# Reshaping a nanobody against an S1 motif domain

A methionine, with a long, flexible and nonpolar side chain, lies between a lysine and a tyrosine in a strand of this binding site. It belongs to the S1 motif domain of exoribonuclease 2 from Buchnera aphidicola subsp. Baizongia pistaciae, and the binder facing it is a nanobody (VHH).

Target sequence: KNSFNAEIIDVFRSGIRVRSLKNGANIFIPSSFLHNIRNELLCHQDQGIVYINDKKMYSVSDIIQVKLINIRTQTRNLIGKPV

Starting nanobody: EVQLQASGGGFVQPGGSLRLSCAASGYIFSHYAVGWFRQAPGKEREFVSAILGGDDPLTYYADSVKGRFTISRDNSKNTVYLQMNSLRAEDTATYYCAPGGGISALRAGEPSGYWGQGTQVTVSS

In silico complex, binder last:
């Protein structure tokens, strides 16, 4: 219900960073929320592309729908997942 | 792995309507954006429409079909639809659907997954 559109701005081996189109917030999506079988997933940081089974599935500049999962108050990190 | 299958094509007169379906197998369909593309004989495949994944998805249309075509999705049926109204002879083509993680690559004509089987749409008197 509380989902929003976000632009992928970075790809890391551990996941992706997105920026909310609603309010500009940066949100991290761990790689495990992008795909549930780890050896099928490759987050290629230099290319800005996430591959699943050797197919490009996410890339920098893509717009995806996400929802917030939790907020880590010590570091103020926002964690989300694709819906 | 996600496989998409397009269906619903046929013969129709100008001004007519058709609804195409793009059905998926796979456990992560609701997160994928889906694009419709078409290719007429002797032409390059071109972007038609795309719908973002999720519950309240953004939609996009090529200028040539805006106002006439409507894309929608039913995630409970793992299906994306393309409702085509006010069809013209220029809409004659093989129509394909393909997945992406987001909308930008689809709009650029660069889907991420496998091209599914196409479905022929023929608009003729």
């Amino acid at each position: 219900k509380n989902s929003f559109n976000a632009e992928i701005i970075d790809v890391f081996r551990s996941g992706i960073r997105v920026r909310s189109l609603k309010n500009g917030a940066n949100i991290f999506i761990p790689s495990s929320f992008l795909h549930n079988i780890r050896n099928e997933l490759l987050c290629h940081q230099d290319q800005g592309i996430v591959y699943i089974n050797d197919k490009k599935m996410y890339s920098v500049s893509d717009i995806i729908q996400v929802k917030l999962i939790n907020i880590r108050t010590q570091t103020r990190n926002l964690i989300g997942k694709p819906v | 792995e996600v496989q998409l299958q397009a269906s619903g094509g046929g013969f129709v007169q100008p001004g007519g309507s058709l609804r195409l379906s793009c059905a998926a197998s796979g456990y992560i369909f609701s997160h994928y954006a889906v694009g419709w593309f078409r290719q007429a004989p002797g032409k390059e495949r071109e972007f038609v429409s795309a719908i973002l994944g999720g519950d309240d998805p953004l939609t996009y249309y090529a200028d040539s079909v805006k106002g006439r075509f409507t894309i929608s999705r039913d995630n409970s049926k793992n299906t994306v639809y393309l409702q085509m109204n006010s069809l013209r002879a220029e809409d004659t083509a093989t129509y394909y659907c393909a997945p992406g993680g987001g909308i930008s690559a689809l709009r650029a004509g660069e889907p991420s997954g496998y091209w599914g089987q196409g479905t022929q749409v023929t608009v003729s008197s």

The structures and binding effects described here all come from computation, and none has been measured. Residues are numbered sequentially along each chain, not by an antibody scheme. Each variant is built on the incumbent, the best design so far, and compared with it.

## 1. Y32->R/I103->N

The binder's Y32, in CDR1, rests against that methionine, target M57, while its I103, in CDR3, lies against target I63. Here is the call for Y32->R/I103->N: predicted binding is down.

The variant cannot be placed reliably on the target. Both substitutions put polar groups against nonpolar partners, so either could be responsible.

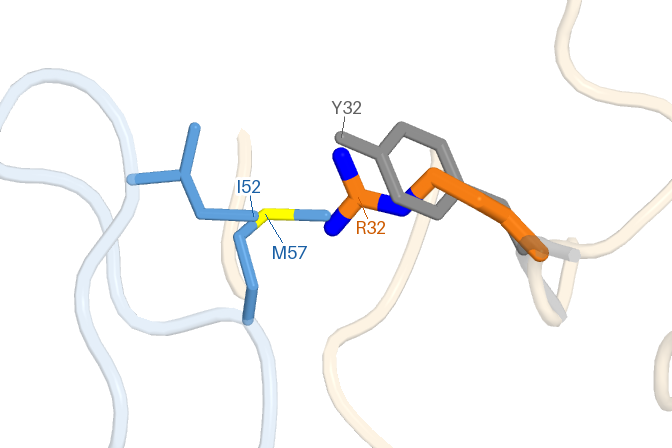
Y32->R laid onto the earlier pose near target I52 and M57, with the old side chain gray, the new one orange and target residues blue. Only one of the repeated predictions is pictured each time, with dashes for its possible hydrogen bonds; a bond that most other predictions lack is treated as absent in the text.

## 2. L58->Y

In CDR2, the binder's L58 leans on target N5. Model output for L58->Y: impaired binding to the target.

No dependable complex emerges. The larger, stiffer tyrosine may fit poorly among its present neighbours.

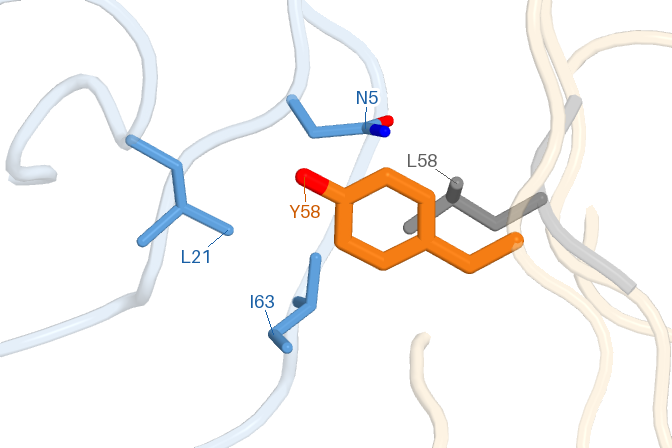
L58->Y with target N5, L21 and I63.

## 3. G102->L

The binder's G102, in CDR3, grazes target M57, D62, I63 and I64. The binder bearing G102->L is predicted to engage the target less tightly than the incumbent does.

Its placement is uncertain. Glycine lets a loop approach a surface closely, and there is probably no room here for leucine.

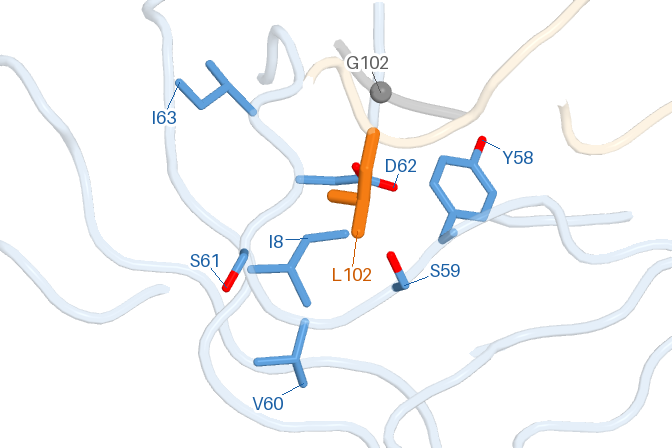
G102->L overlaid on the earlier pose, near target S61, D62 and I63.

## 4. H31->D/G101->P

The binder's H31 sits against target P82 and V83, and its G101 forms a backbone-to-backbone hydrogen bond with target M57. Here is the call for H31->D/G101->P: computed binding is down.

The binding mode is unresolved. Aspartate brings charge to a nonpolar patch, while proline restricts the backbone and lacks an amide hydrogen. Either might do the damage.

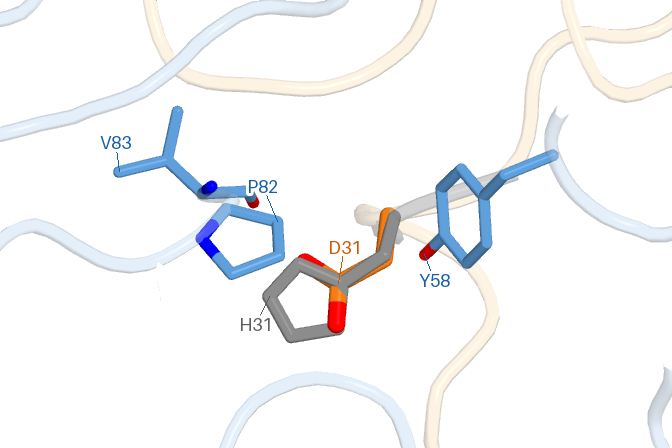
H31->D overlaid on the earlier pose, near target Y58, P82 and V83.

## 5. Y27->R/L58->I

The binder's Y27 lies against target N36 and hydrogen-bonds to it, and its L58 meets target N5. Model output for Y27->R/L58->I: weaker binding.

No trustworthy pose is found. Losing the ring at 27 or branching the side chain nearer the backbone at 58 could disturb the fit, but their effects cannot be separated.

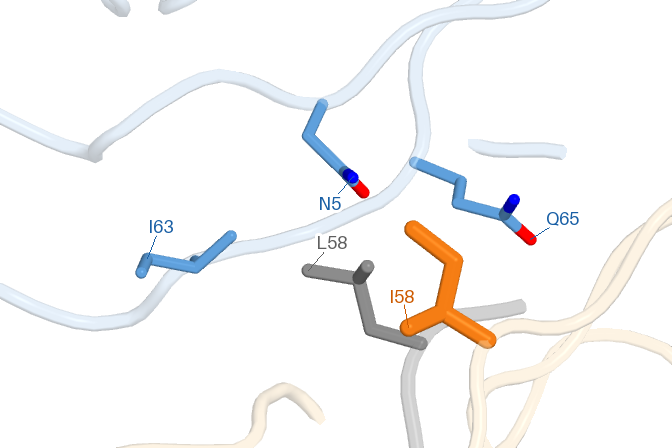
L58->I with target N5, I63 and Q65.

## 6. G54->F

The binder's G54, in CDR2, has only glancing contact with target Q65 and V83. The binder bearing G54->F is expected to hold the target less tightly than the incumbent does.

Where it would sit is unclear. A phenyl ring may be too bulky for this part of the loop.

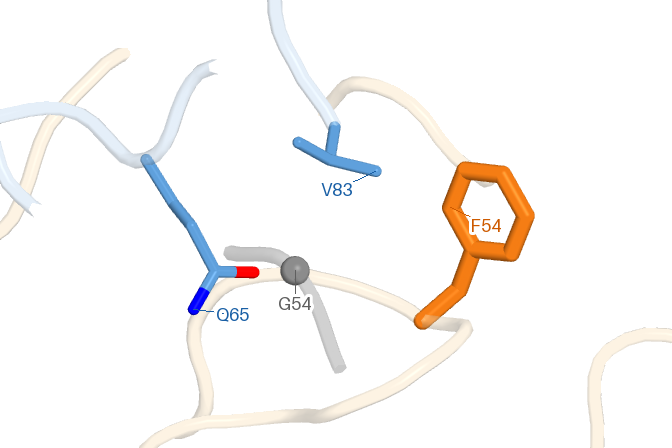
G54->F with target Q65 and V83.

## 7. Y32->R

This variant replaces only the binder's Y32, the ring against target M57. Here is the call for Y32->R: predicted binding is down.

Again there is no reliable pose. Methionine pairs well with aromatic faces, and charged arginine is probably a poor stand-in. This substitution could account for variant 1 by itself, leaving the effect of I103->N unknown.

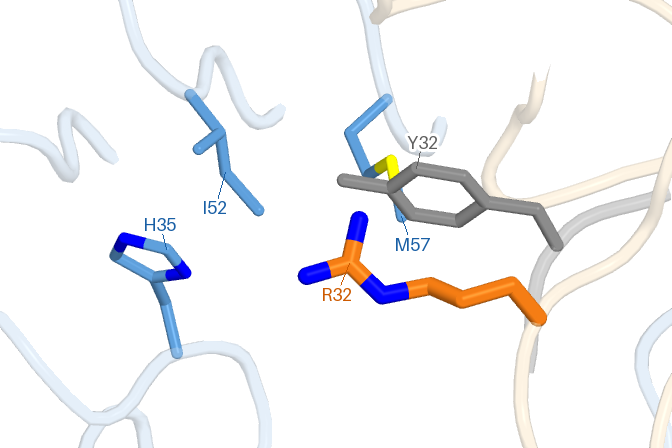
Y32->R with target H35, I52 and M57.

## 8. Y32->W/G54->S

The binder's Y32 contacts target M57, and its G54 skims target Q65 and V83. Model output for Y32->W/G54->S: improved binding to the target. Both substitutions are carried forward.

W32 keeps the M57 contact, and S54 stays in light touch with the same neighbours. Elsewhere, binder L52 reaches target Q65 and the backbone of binder I103 bonds to target D62. Binder S104 loses its hydrogen bond to the target S61 backbone, and binder S112 no longer leans on target K56. Tryptophan's broader face plausibly suits methionine, though neither substitution can take the credit alone.

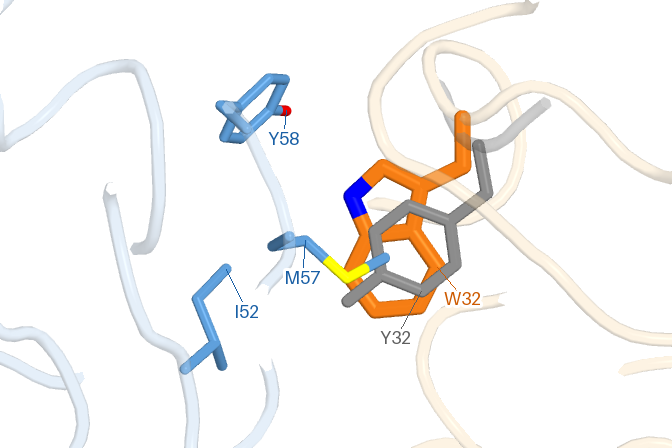
Y32->W with target I52, M57 and Y58.

## 9. W32->I/S112->D

The binder's W32 and its CDR3 residue S112 both rest on target M57. The binder bearing W32->I/S112->D is predicted to engage the target far less tightly than the incumbent does.

No credible complex results. The pair removes an aromatic face and adds a negative charge beside the same methionine, and either change might be costly.

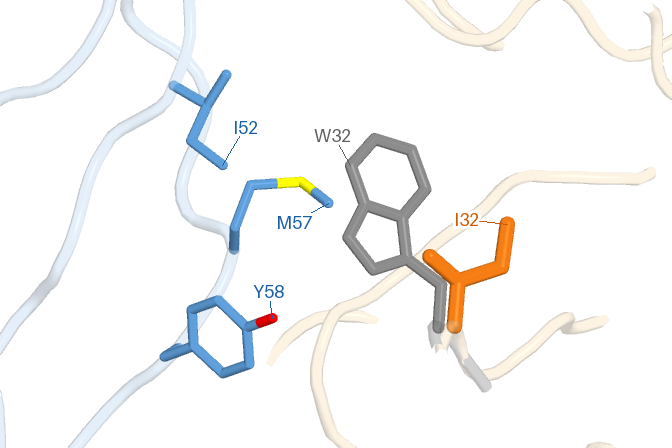
W32->I with target I52, M57 and Y58.

## 10. L58->Y

In the present incumbent, the binder's L58 only brushes target N5. Here is the call for L58->Y: computed binding is down.

This time the tyrosine is modelled snugly against N5. That closer contact does not explain the loss, and it shows that touching more of the target need not help.

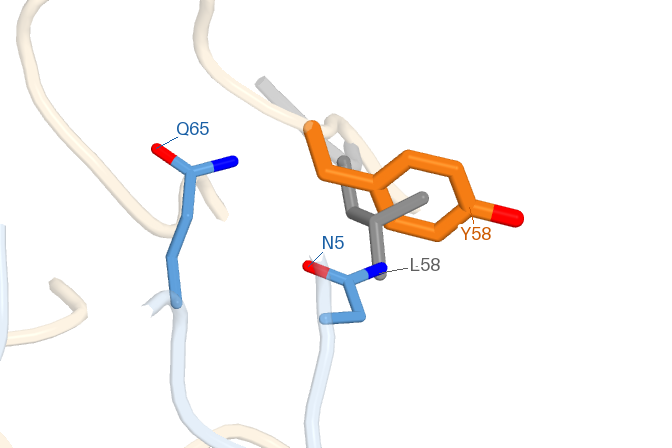
L58->Y with target N5 and Q65.

## 11. G53->W

The binder's G53, in CDR2, makes slight contact with target Q65 and V83. Model output for G53->W: severely impaired binding.

The variant has no well-defined pose. Swapping the smallest residue for the largest probably crowds the target or distorts the loop.

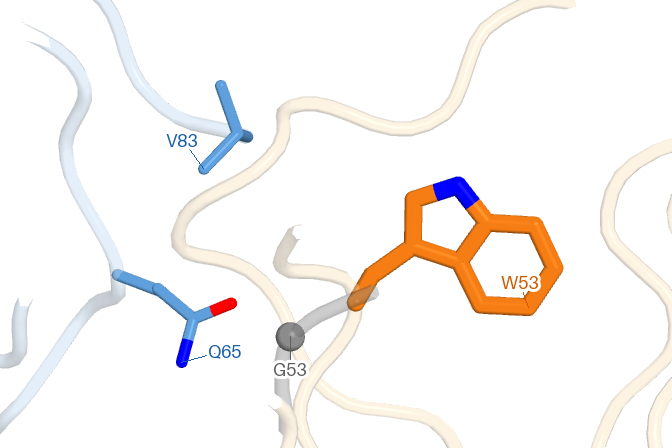
G53->W overlaid on the earlier pose, near target Q65 and V83.

## 12. L52->I

The binder's L52, in CDR2, lies across target I63, I64 and Q65. The binder bearing L52->I is expected to engage the target less tightly than the incumbent does.

The isoleucine retains only the I64 contact, and the backbone bond from binder I103 to target D62 disappears. Leucine and isoleucine are isomers, so shape is the likely cause: branching next to the backbone seems to cover this strand less well.

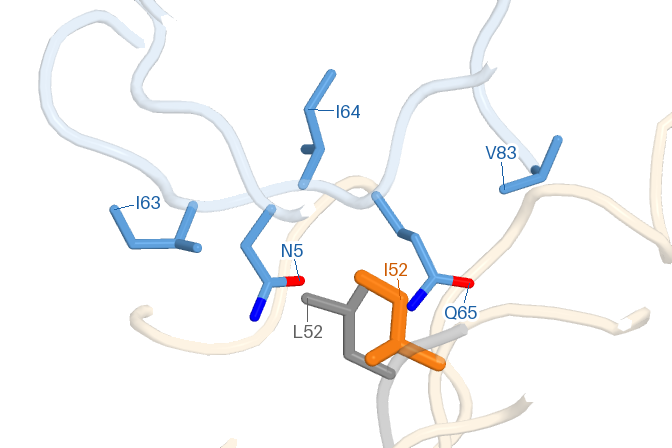
L52->I with target I63, I64 and Q65.

## 13. S104->R

The binder's S104, in CDR3, sits against target D62 and hydrogen-bonds to it through both side chain and backbone. Here is the call for S104->R: predicted binding is up. R104 joins the incumbent.

Arginine keeps the backbone bond to D62, forms a salt bridge with target E7, bonds to the target S61 backbone and lies along D62 and I63. The backbone of binder G53 also gains a bond to target Q65. A long, positive side chain likely helps by reaching an acidic partner that serine cannot.

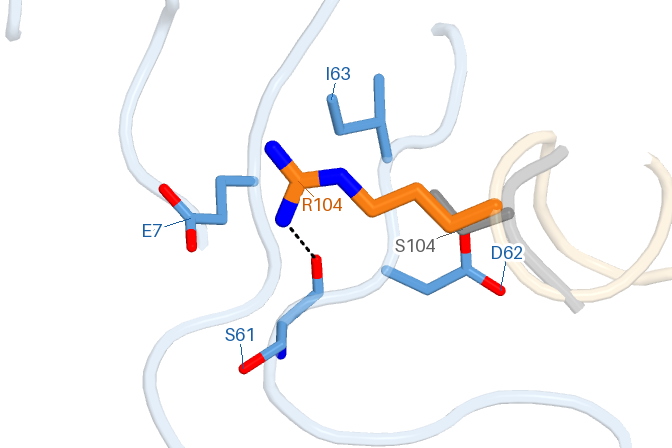
S104->R with target E7, S61, D62 and I63.

## 14. S112->Y

The binder's S112 hydrogen-bonds to the backbone of target K56 and touches target M57. Model output for S112->Y: greatly improved binding to the target. Y112 is carried forward.

The ring settles against target I52, K55 and M57, and the hydrogen bond now goes to the I52 backbone. Binder F29 gains contact with target N36, while binder G53 loses its bond to target Q65. Tyrosine probably succeeds by burying nonpolar surface while still offering a hydroxyl to the target's main chain.

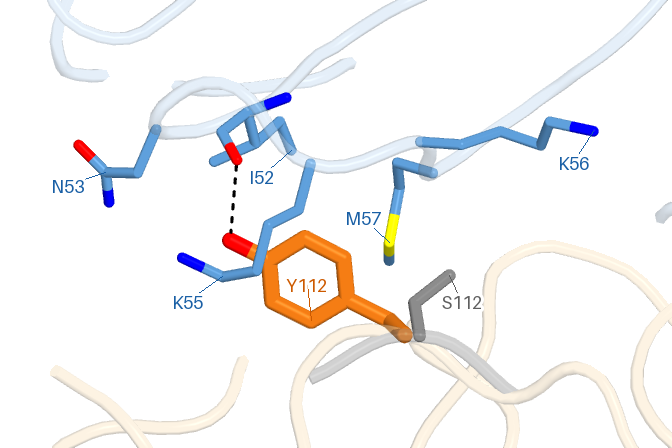
S112->Y with target I52, K55, K56 and M57.

## 15. Y114->D

The binder's Y114, at the end of CDR3, rests on target K55. The binder bearing Y114->D is predicted to engage the target about as tightly as the incumbent does, so Y114 stays.

Aspartate forms a salt bridge with K55. The charge pair may simply offset the lost ring contact, since salt bridges exposed to water often add little.

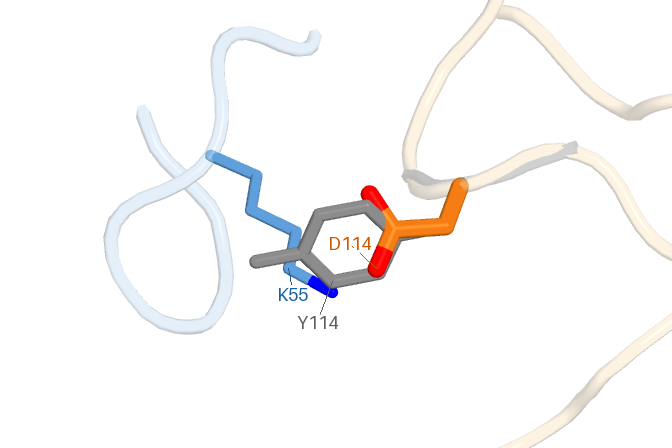
Y114->D with target K55.

## 16. A105->N

The binder's A105, in CDR3, hydrogen-bonds through its backbone to target D62. Here is the call for A105->N: computed binding is essentially flat, and alanine stays.

Asparagine keeps that bond, leans on D62 and adds side-chain bonds to target S59 and D62. Elsewhere, binder E1 meets target N53, the binder G102 backbone bonds to D62, and binder E110 forms a salt bridge with target K56. These polar gains may only repay the cost of shedding water.

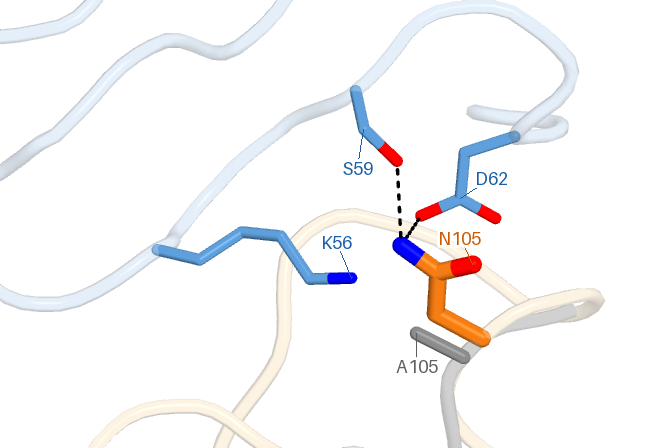
A105->N with target K56, S59 and D62.

## 17. G101->F

The binder's G101 now lightly touches target M57, Y58 and I64. Model output for G101->F: much weaker binding.

The variant cannot be positioned with any certainty. Nonpolar neighbours do not guarantee a vacant pocket, and the loop probably needs glycine's small size or flexibility here, which would also fit the proline in variant 4.

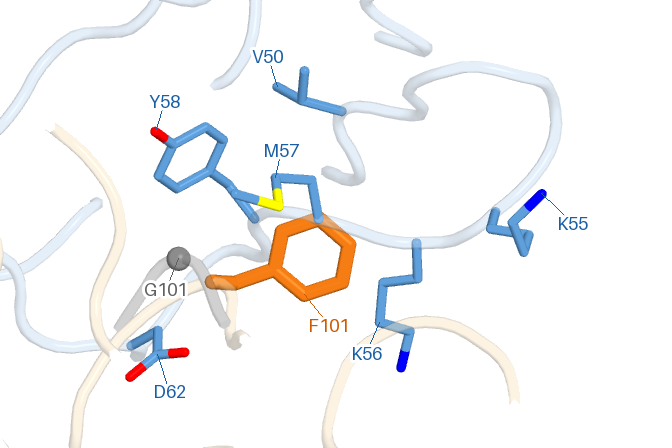
G101->F overlaid on the earlier pose, near target K56, M57, Y58 and D62.

## 18. L52->F/L58->Y

At this stage the binder's L52 only grazes target I63, I64 and Q65, while its L58 rests on Q65. The binder bearing L52->F/L58->Y is predicted to engage the target more tightly than the incumbent does. Both substitutions are kept.

F52 sits against target I64 and Q65. Binder Y58 spreads over target K1, F4, N5 and Q65 and bonds to Q65 through its backbone, and binder S54 settles on target V83. L58->Y alone was unfavorable in earlier backgrounds, so F52 or the intervening CDR3 substitutions may let it fit. Alternatively, F52, never tested alone, may supply the gain.

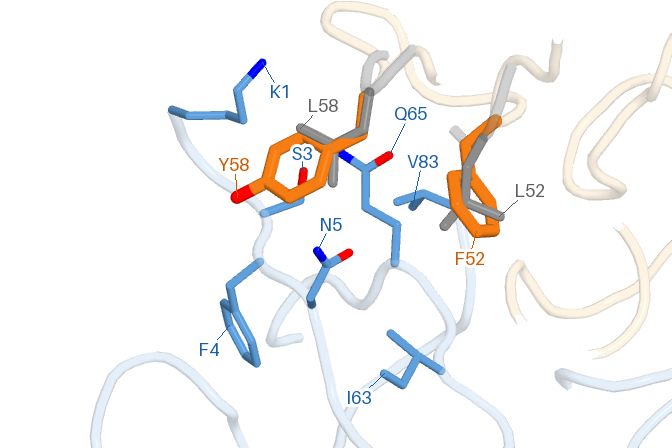
L52->F/L58->Y with target K1, F4, N5, I63, Q65 and V83.

## 19. G102->L/Y114->N

The binder's G102 skims target D62, I63 and I64, and its Y114 lies against target K55. Here is the call for G102->L/Y114->N: predicted binding is sharply down.

No reliable pose is obtained. G102->L is the likelier cause, since it was unfavorable alone and position 114 tolerated aspartate, although asparagine may contribute.

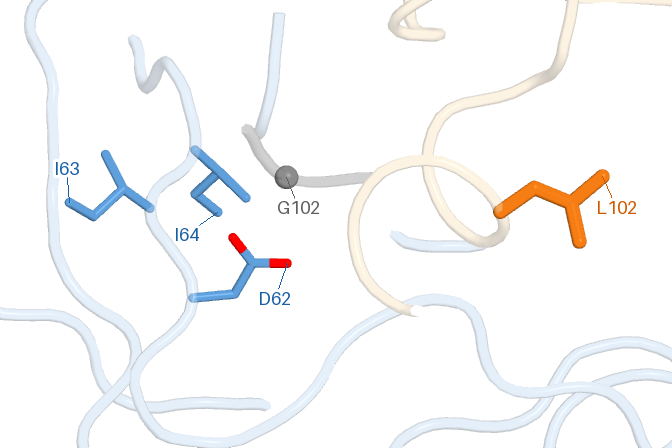
G102->L overlaid on the earlier pose, near target D62, I63 and I64.

## What this target wants from a binder

The best design is variant 18, carrying Y32->W/L52->F/G54->S/L58->Y/S104->R/S112->Y. Its interface is modelled with confidence, and its predicted binding is far stronger than that of the starting nanobody.

Final nanobody: EVQLQASGGGFVQPGGSLRLSCAASGYIFSHWAVGWFRQAPGKEREFVSAIFGSDDPYTYYADSVKGRFTISRDNSKNTVYLQMNSLRAEDTATYYCAPGGGIRALRAGEPYGYWGQGTQVTVSS

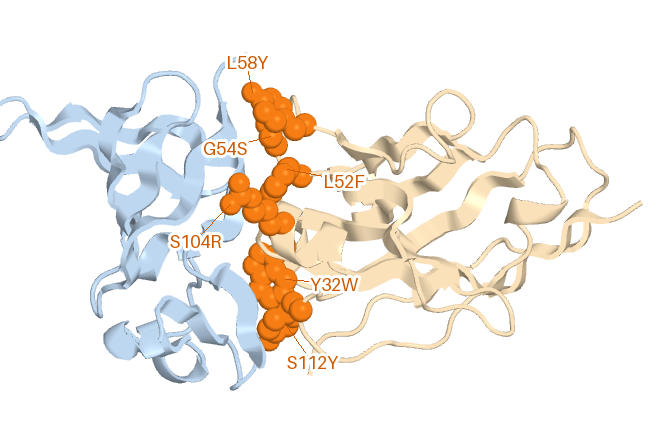
The final complex, with the target pale blue, the binder pale orange and the side chains that differ from the start as orange spheres.

The predictions favor aromatic rings around target I52 and M57, supplied by binder W32 and Y112, with the tyrosine giving the largest single step. They also favor a long, positive side chain at binder 104 to reach target E7, while the backbone of binder residues 103 to 105 bonds to target D62.

Near target Q65, the predictions favor binder F52 and Y58 together, with a small residue at 54. Binder H31 against target P82 and V83, D56 paired with target K1, and framework Y60 bonded to target N5 round out the modelled interface, though none was tested alone.

The predictions argue against bulky replacements for the binder's glycines at 53, 54, 101 and 102, and against arginine at 32 or isoleucine at 52. Extra polar contacts from binder 105 or 114 bring no computed advantage.